# Substitutions in a minibinder against a Ysc84 domain protein

The starting design was a 65-residue minibinder with three helices, modelled against a Ysc84 actin-binding domain-containing protein from unclassified Gemmatimonadota. The target sequence may represent one domain of that protein. Every structure and binding outcome described here was computed, not measured.

Target sequence: MVALLLQLLQVPSQTPPINPACERVLSAARVGRIAGVAGVHLVPRDPSKGAGGICNYALAGDTLLVIVMISRSSHTMQQFEATKVGSIGLLNQQPVSGLGDEAFTYGQYGEDLLVRKGNVLVGVTTFLRTIRRPARVQGPRLSRDQLVAVAQEVLTRS

Starting design: MTREEAYKKLKKKIEEGDFDIDDYKEFFNKNKKELKELMKELGVDGYDDDEDVANVFFLLMFGLA

Predicted complex (target, then binder):
């Protein structure tokens, strides 16, 4: 009785946690398979934060393994091109063929991938260095092919 | 300034601030004038919508997260 009433009275999710949408688009189990590691889980999003469309995949102890950003916007082309301009010649930009309409890796170690397909923008970053801390000792890091595989899964289900 | 100098200043601003990847828009908005000027030095210029600039800032700093 109480559980049914709570179910009927539960607050509708007006800004649903990224976790349900993230799990449908790219499950933690799928990330674990792509990365070849066990124990991957989605980090719950703090509902007070303003950044929607970000999916944080972590290992035990909430050590981040990969972050995926997904957005659909009429501004996607502008954001993609501006990121390409801002990174070219500075952040180790390398084009990726055969992924979406256009894609490139970037970041000092090739740890970032940006993909555009129509009005969908997908960003993927791996083995994260927190801005507040020195560079972490390298652990499992998704390879370029693994970054591409993550982005392709997201594009397929977006 | 050079693009390398602008990038180092962006990095320093993030490292010295309370940057949270899940709340990057709040960080950007609190530092908007300085960050927009640095982004302009990187060639990110001519956008009327500050949210677009904030999103490009996030994407350029993605590897520093």
């Amino acid at each position: 009785m109480v559980a049914l009433l709570l179910q009927l009275l539960q607050v509708p999710s007006q800004t649903p946690p990224i976790n349900p949408a993230c799990e449908r688009v790219l499950s933690a189990a799928r990330v674990g398979r792509i990365a070849g590691v066990a124990g991957v889980h989605l980090v719950p999003r703090d509902p007070s934060k303003g950044a929607g469309g970000i999916c944080n995949y972590a290992l035990a102890g909430d050590t981040l393994l990969v972050i995926v950003m997904i957005s659909r916007s009429s501004h996607t082309m502008q954001q993609f091109e501006a990121t390409k301009v801002g990174s070219i010649g500075l952040l180790n930009q390398q084009p990726v063929s055969g992924l979406g309409d256009e894609a490139f890796t970037y970041g000092q170690y090739g740890e970032d991938l940006l993909v555009r397909k129509g009005n969908v923008l997908v960003g993927v970053t791996t083995f994260l260095r927190t801005i507040r801390r020195p560079a972490r000792v390298q652990g499992p890091r998704l390879s370029r092919d693994q970054l591409v595989a993550v982005a392709q899964e997201v594009l397929t289900r977006s | 300034m050079t693009r390398e100098e602008a990038y180092k200043k962006l990095k320093k601003k993030i490292e010295e601030g309370d940057f949270d990847i899940d709340d990057y828009k709040e960080f950007f908005n609190k530092n908007k004038k300085e960050l927009k000027e640095l982004m302009k030095e990187l060639g990110v210029d001519g956008y009327d919508d500050d949210e677009d600039v904030a999103n490009v800032f996030f994407l350029l700093m993605f590897g520093l997260a």

The binder's third helix lay across the target's strands and beside a target helix. Binder F58, L59 and F62 covered a largely nonpolar strand surface that included target I54, I67, M69 and L114, while binder D52, N55, V56 and L60 lined the target helix around Q79 to S87. On one flank, binder R3 hydrogen-bonded to the backbone of target V85, G86 and I88. On the other, the acidic binder loop at D20 to D23 met target K49, G50, A51 and N56.

All substitutions were made in the binder, each variant deriving from the running best, initially the starting design.

## 1. E15D/N55I

For the E15D/N55I variant, binding was predicted to be far weaker than the running best's. Binder E15, in the first helix, had made no steady contact, and N55, in the third, had packed against target Q79. The variant could not be placed reliably, so the contacts did not reveal which substitution mattered.

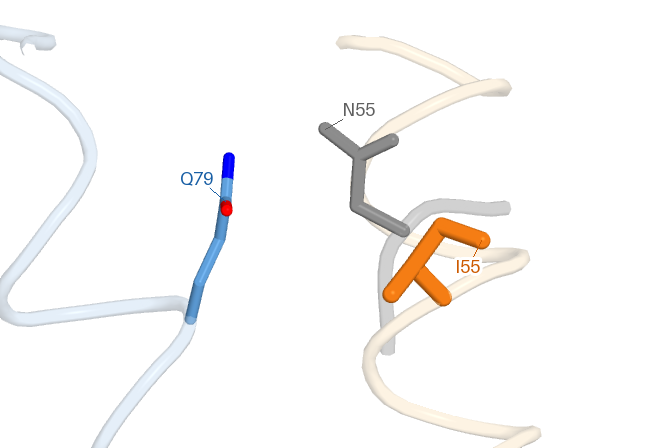
N55I near target Q79, overlaid on the earlier pose, with the old side chain gray, the new one orange and target residues blue. Each close-up shows one of several predicted models, with close polar atoms joined by dashes; the discussion ignores those that don't recur across predictions.

## 2. F19M/I21L

The F19M/I21L variant's modelled grip was much looser than before. Binder loop residue I21 had packed against target I67, whereas leucine only grazed I54 and I67. M19 brushed target I131, and the whole binder shifted. The altered branching at position 21 may have spoiled the fit, although F19M could also have contributed.

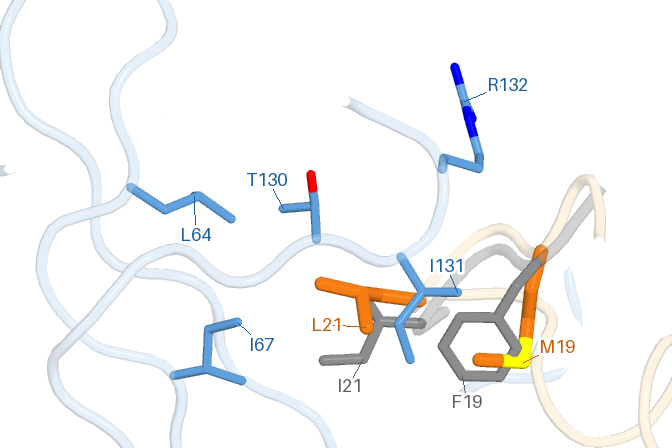
I21L and F19M with target L64, I67 and T130 to R132.

## 3. I14T/D20N

With I14T/D20N, the binder was expected to bind about as readily as before, and the running best was kept. Position 14, in the first helix, had no steady contact either way. Neutralizing binder D20 removed its salt bridge to target K49, and nearby loop hydrogen bonds to target G50 and A51 also disappeared. The salt bridge therefore seemed dispensable in this setting.

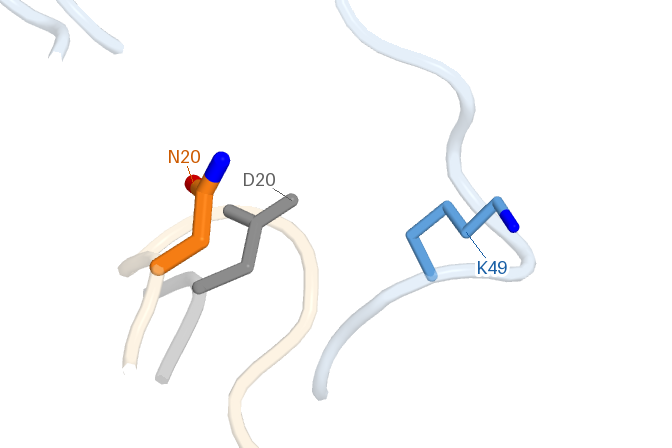
D20N beside target K49.

## 4. F19H/L64I

Built from the running best, the F19H/L64I variant was predicted to be the weaker binder. Binder H19 only skimmed target R133, and position 64, ending the third helix, made no steady contact before or after. Binder D22 exchanged its contacts with target K49 and A51 for a backbone hydrogen bond to R45, suggesting an indirect effect on the loop.

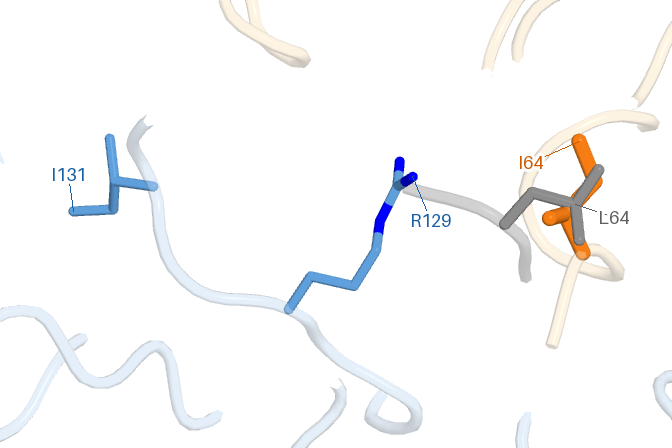
L64I with target R129 and I131.

## 5. D22N/D23P

For D22N/D23P, the computed binding was far weaker than the running best's. Both binder aspartates had rested against target K49, with D22 hydrogen-bonded to target A51 and N56, and D23 to G50. No dependable pose emerged. Removing negative charge beside a lysine while constraining the backbone with proline plausibly disrupted this loop.

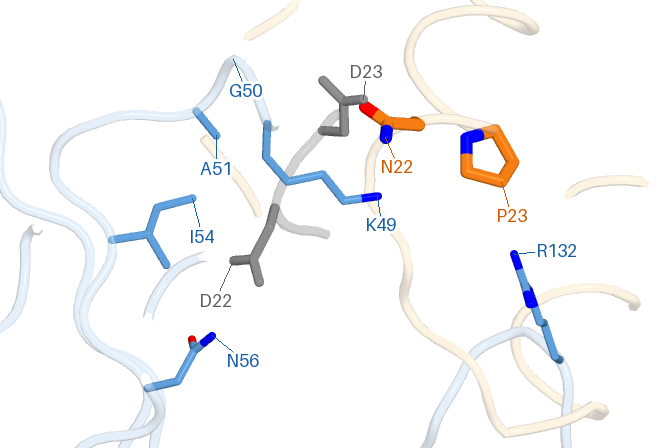
D22N and D23P on the earlier pose, with target K49 to A51, I54, N56 and R132.

## 6. F19W/D22N

The predicted grip of F19W/D22N was looser than before. Binder N22 kept the hydrogen bond to target N56 but turned from K49 and A51 toward R45, and the salt bridge with target K49 passed from binder D20 to D23. The bulky W19 scarcely reached target R133. Either substitution might have rearranged the loop.

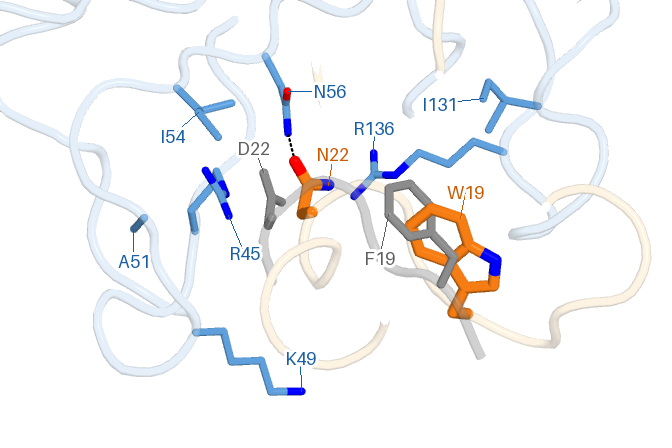
D22N and F19W with target residues including R45, K49, A51 and N56.

## 7. D52A/V56I

Carrying D52A/V56I, the binder was expected to engage the target less readily. In the third helix, D52 had hydrogen-bonded to target H75 and Q79, which alanine's methyl group could not do. Binder I56 still packed against target Q79 and A82, making the lost polar contacts the likelier explanation.

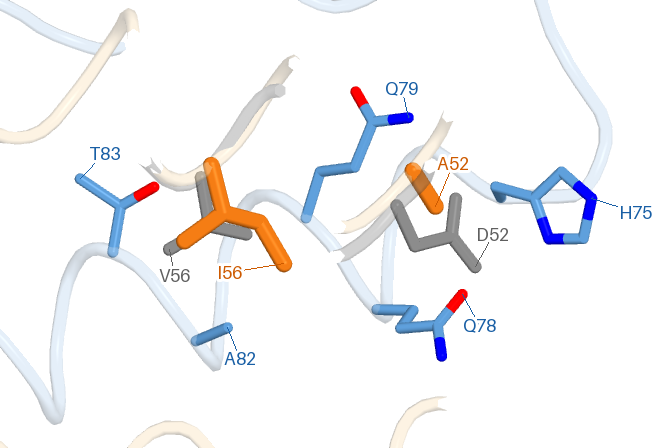
V56I and D52A with target H75, Q78, Q79, A82 and T83.

## 8. D23Y/L64W

The D23Y/L64W variant, derived from the running best, was by far the weaker binder in the prediction. Binder D23 had contacted target K49 and G50, while L64 had no steady partner. With large aromatic groups at both sites, no reliable pose was found. Crowding or the lost loop charge could have been responsible.

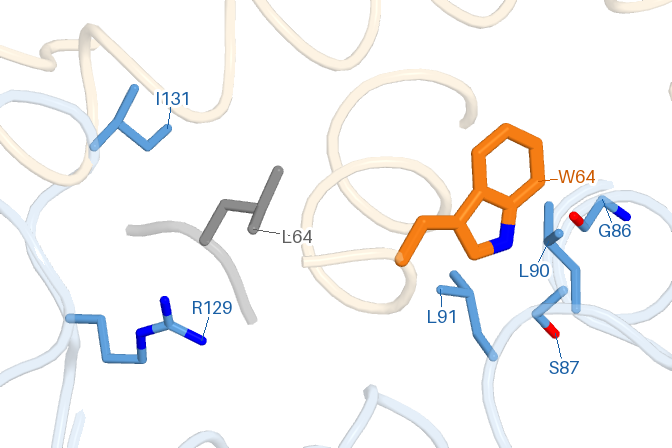
L64W on the earlier pose, with target G86, S87, L90, L91, R129 and I131.

## 9. D18Q/V56M

For D18Q/V56M, binding was expected to be much weaker than the running best's. Binder loop residue D18 had made no steady contact, but V56 had sat against target Q79 and A82. The variant's position was uncertain. Methionine may have been too long for this close helix contact, though its effect was not isolated.

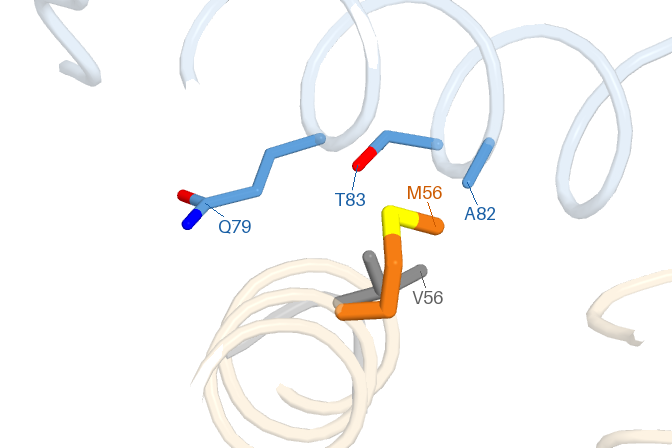
V56M on the earlier pose, beside target Q79, A82 and T83.

## 10. D45N/Y47L

The D45N/Y47L variant's computed grip was tighter than before, and it became the running best. In the loop preceding the third helix, binder Y47 had packed against target A82 and hydrogen-bonded to the backbone of Q78. Leucine gave up that bond and packed against both residues, while binder D52 added packing against target Q79. A smaller aliphatic group may have suited this helix face, although N45, without steady contacts, could have helped through charge or loop shape.

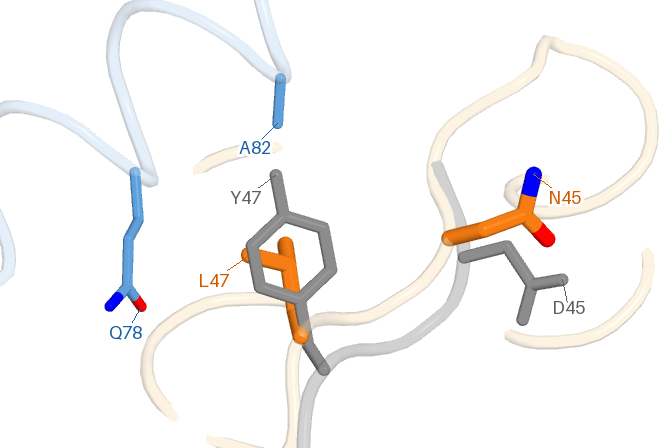
Y47L and D45N with target Q78 and A82.

## 11. K25H/D49S

With K25H/D49S added, the binder was predicted to bind less readily. In the second helix, K25 had packed against target A51, a contact histidine did not keep. Shortening binder loop residue D49 to serine left it only grazing target H75. These losses apparently outweighed a new hydrogen bond from binder D48 to target Q78.

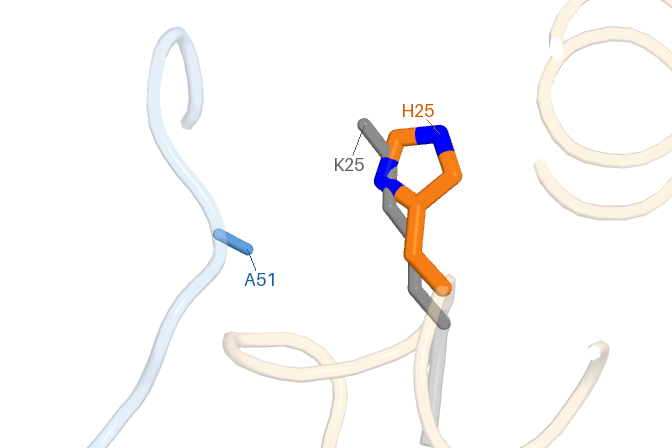
K25H beside target A51.

## 12. Y7V/L47S

Made from the running best, Y7V/L47S was modelled as the weaker binder. Binder Y7, in the first helix, had covered target L90 and L91, whereas valine reached only L90. Serine at binder position 47 lost the packing against target Q78 and A82. Both substitutions removed packing surface, so either could account for the decline.

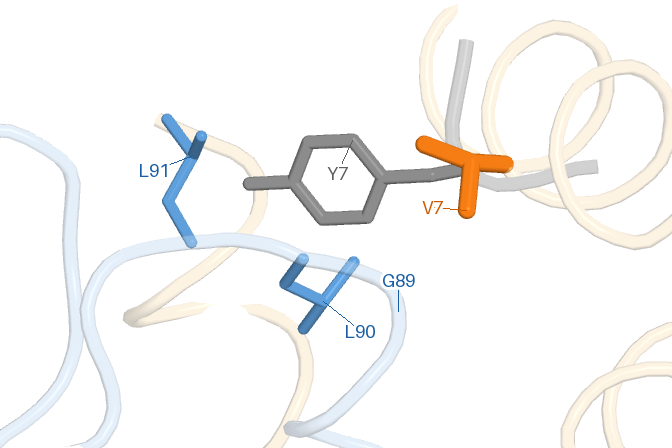
Y7V with target G89, L90 and L91.

## 13. G43M/G63M

For G43M/G63M, predicted binding fell far below the running best's. Binder G43, in a loop, had lightly touched target V85, and the backbone of G63, in the third helix, had hydrogen-bonded to target D112. No trustworthy pose was obtained. Long side chains may have clashed where glycine had allowed a close approach.

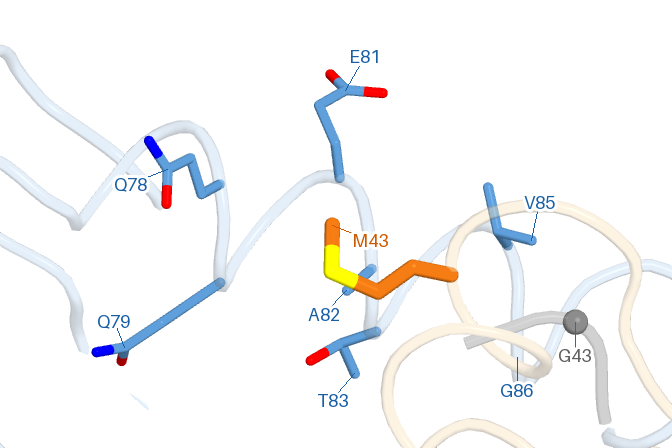
G43M on the earlier pose, with target Q78, Q79, E81 to T83, V85 and G86.

## 14. D22N/L42E

The D22N/L42E variant's expected grip was far looser than before. Binder N22 retained contacts with target R45 and N56. In the second helix, L42 had grazed target V85, G86 and L90; glutamate instead packed against I88 and formed backbone hydrogen bonds with S87. Binder R3 lost its bonds to target V85, G86 and I88. The new charge may have disturbed this flank, but D22N could have shared the cost.

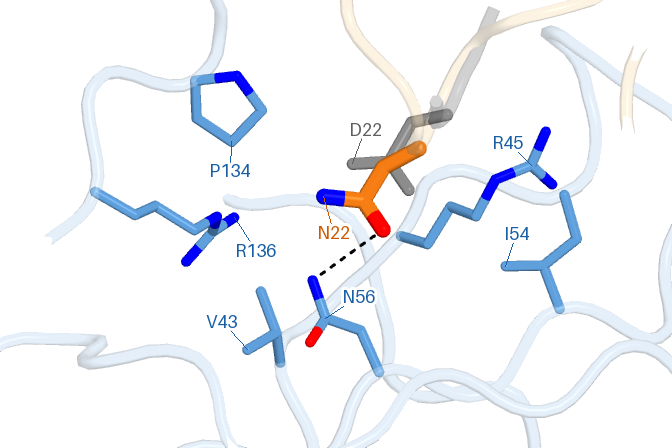
D22N with target residues including R45, I54, N56 and R136.

## 15. L42I/G63A

Bearing L42I/G63A, the binder was predicted to bind much as before, and neither substitution was retained. Binder I42 stayed in light contact with target V85 and G86. Binder A63 traded the backbone hydrogen bond to target D112 for packing against L91 and Y106. A methyl group apparently fitted there, without net benefit in this pairing.

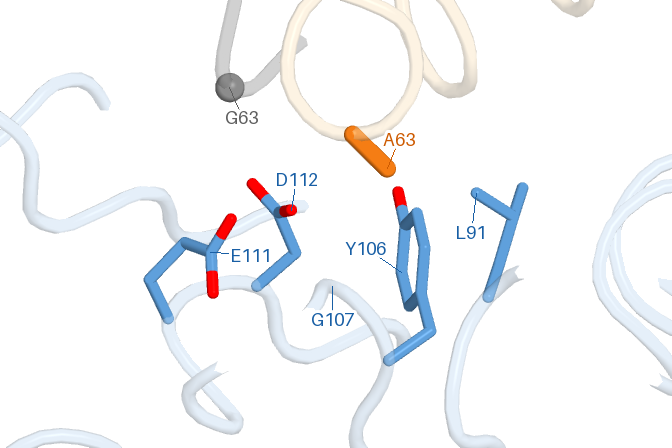
G63A with target L91, Y106, G107, E111 and D112, the old binder overlaid on the new pose.

## 16. D49E/N55I

Built from the running best, D49E/N55I was predicted to be the stronger binder and took its place. Binder I55 packed against target Q79, as asparagine had, and E49 only brushed target H75. The clearest gain was at neighbouring binder D48, which now packed against target Q78 and hydrogen-bonded to it, including through the backbone. The pair may have repositioned this loop. N55I had also appeared in variant 1, so that loss probably reflected E15D or the different background.

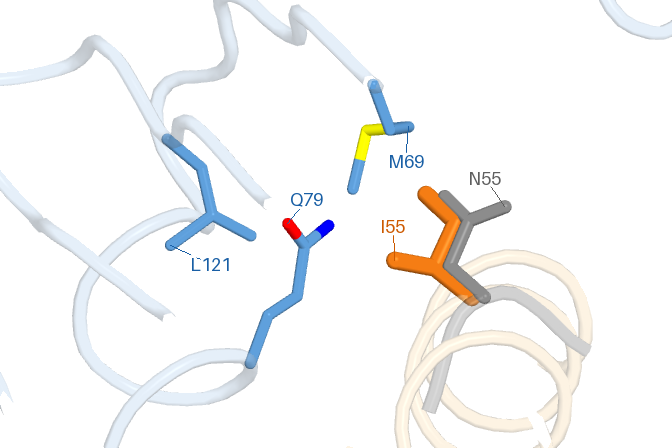
N55I with target M69, Q79 and L121.

## 17. D52Q/L60F

For D52Q/L60F, modelled binding was far weaker than the running best's. Binder D52 had hydrogen-bonded to target H75 and Q79, and L60 had nestled against target T83, G86 and S87. Neither replacement kept a steady contact, and the binder moved. Larger side chains may have levered the third helix from its seat.

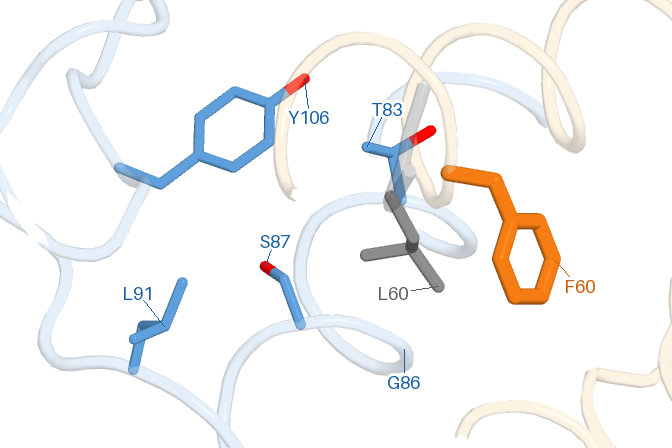
L60F with target T83, G86, S87, L91 and Y106.

## 18. D20N/L42F

The predicted grip of D20N/L42F was much looser than before. Binder N20 lost the salt bridge to target K49, while F42 pressed against target G86. The pose shifted, separating binder I21 from target I67. Because D20N had been tolerated in variant 3, the bulky phenylalanine was the likelier cause, although the background differed.

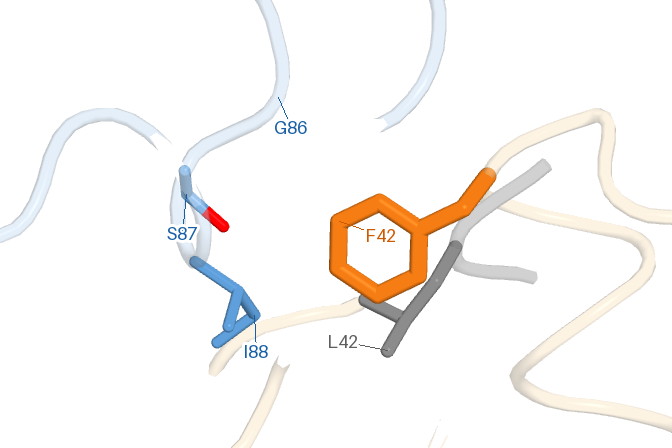
L42F with target G86, S87 and I88, the old binder overlaid on the new pose.

## 19. I55V/V56P

With I55V/V56P, the binder was expected to bind far less readily. Both third-helix positions had packed against target Q79, and V56 also against A82 and T83. In a displaced pose, binder V55 had no steady contact, P56 lay against target A51 and I54, and R3 lost its hydrogen bonds to the target backbone. Proline, lacking an amide hydrogen, probably distorted the helix.

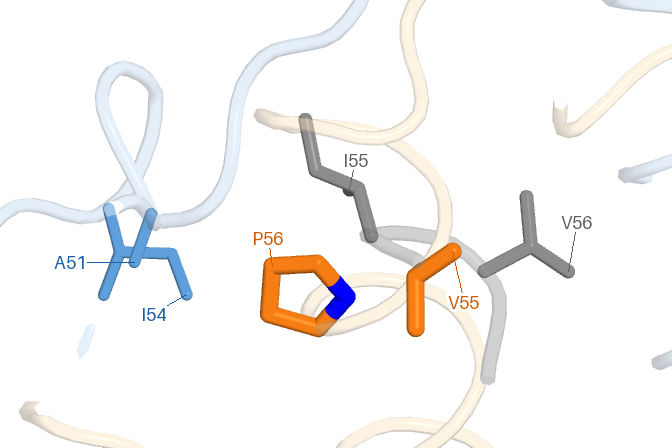
V56P and I55V with target A51 and I54, the old binder overlaid on the new pose.

## The final design and the target's preferences

The best design overall was variant 16, carrying D45N/Y47L/D49E/N55I. Its interface was modelled with confidence, and its predicted binding was far stronger than the starting design's.

Final design: MTREEAYKKLKKKIEEGDFDIDDYKEFFNKNKKELKELMKELGVNGLDEDEDVAIVFFLLMFGLA

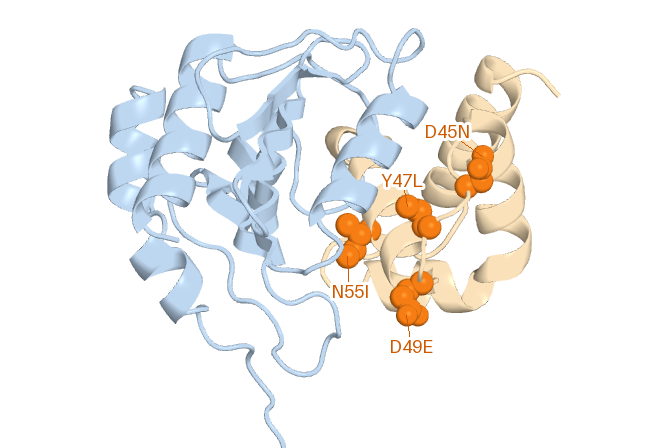
The final complex, with the target pale blue, the binder pale orange and the side chains that differ from the start as orange spheres.

The predictions favored a closely fitted third helix. Binder F58, L59 and F62 supplied hydrophobic cover for the target strands, although these positions were never varied. Along the target helix, the preferred binder residues were aliphatic ones at L47, I55, V56 and L60, with short acidic ones at D48 and D52 hydrogen-bonding to target Q78, H75 and Q79. On the flanks, the best design kept binder R3 against the target backbone, aromatic Y7 over target L90 and L91, I21 against target I67, and acidic D22 and D23 near target R45 and K49.

Since substitutions always came in pairs, individual preferences remained inferences. The predictions favored leucine or isoleucine at binder position 42 and glycine or alanine at 63. They argued against charge or an aromatic ring at 42, much added bulk at 43, 56, 60 or 63, proline at 23 or 56, and the loss of aspartate at 22, 23 or 52.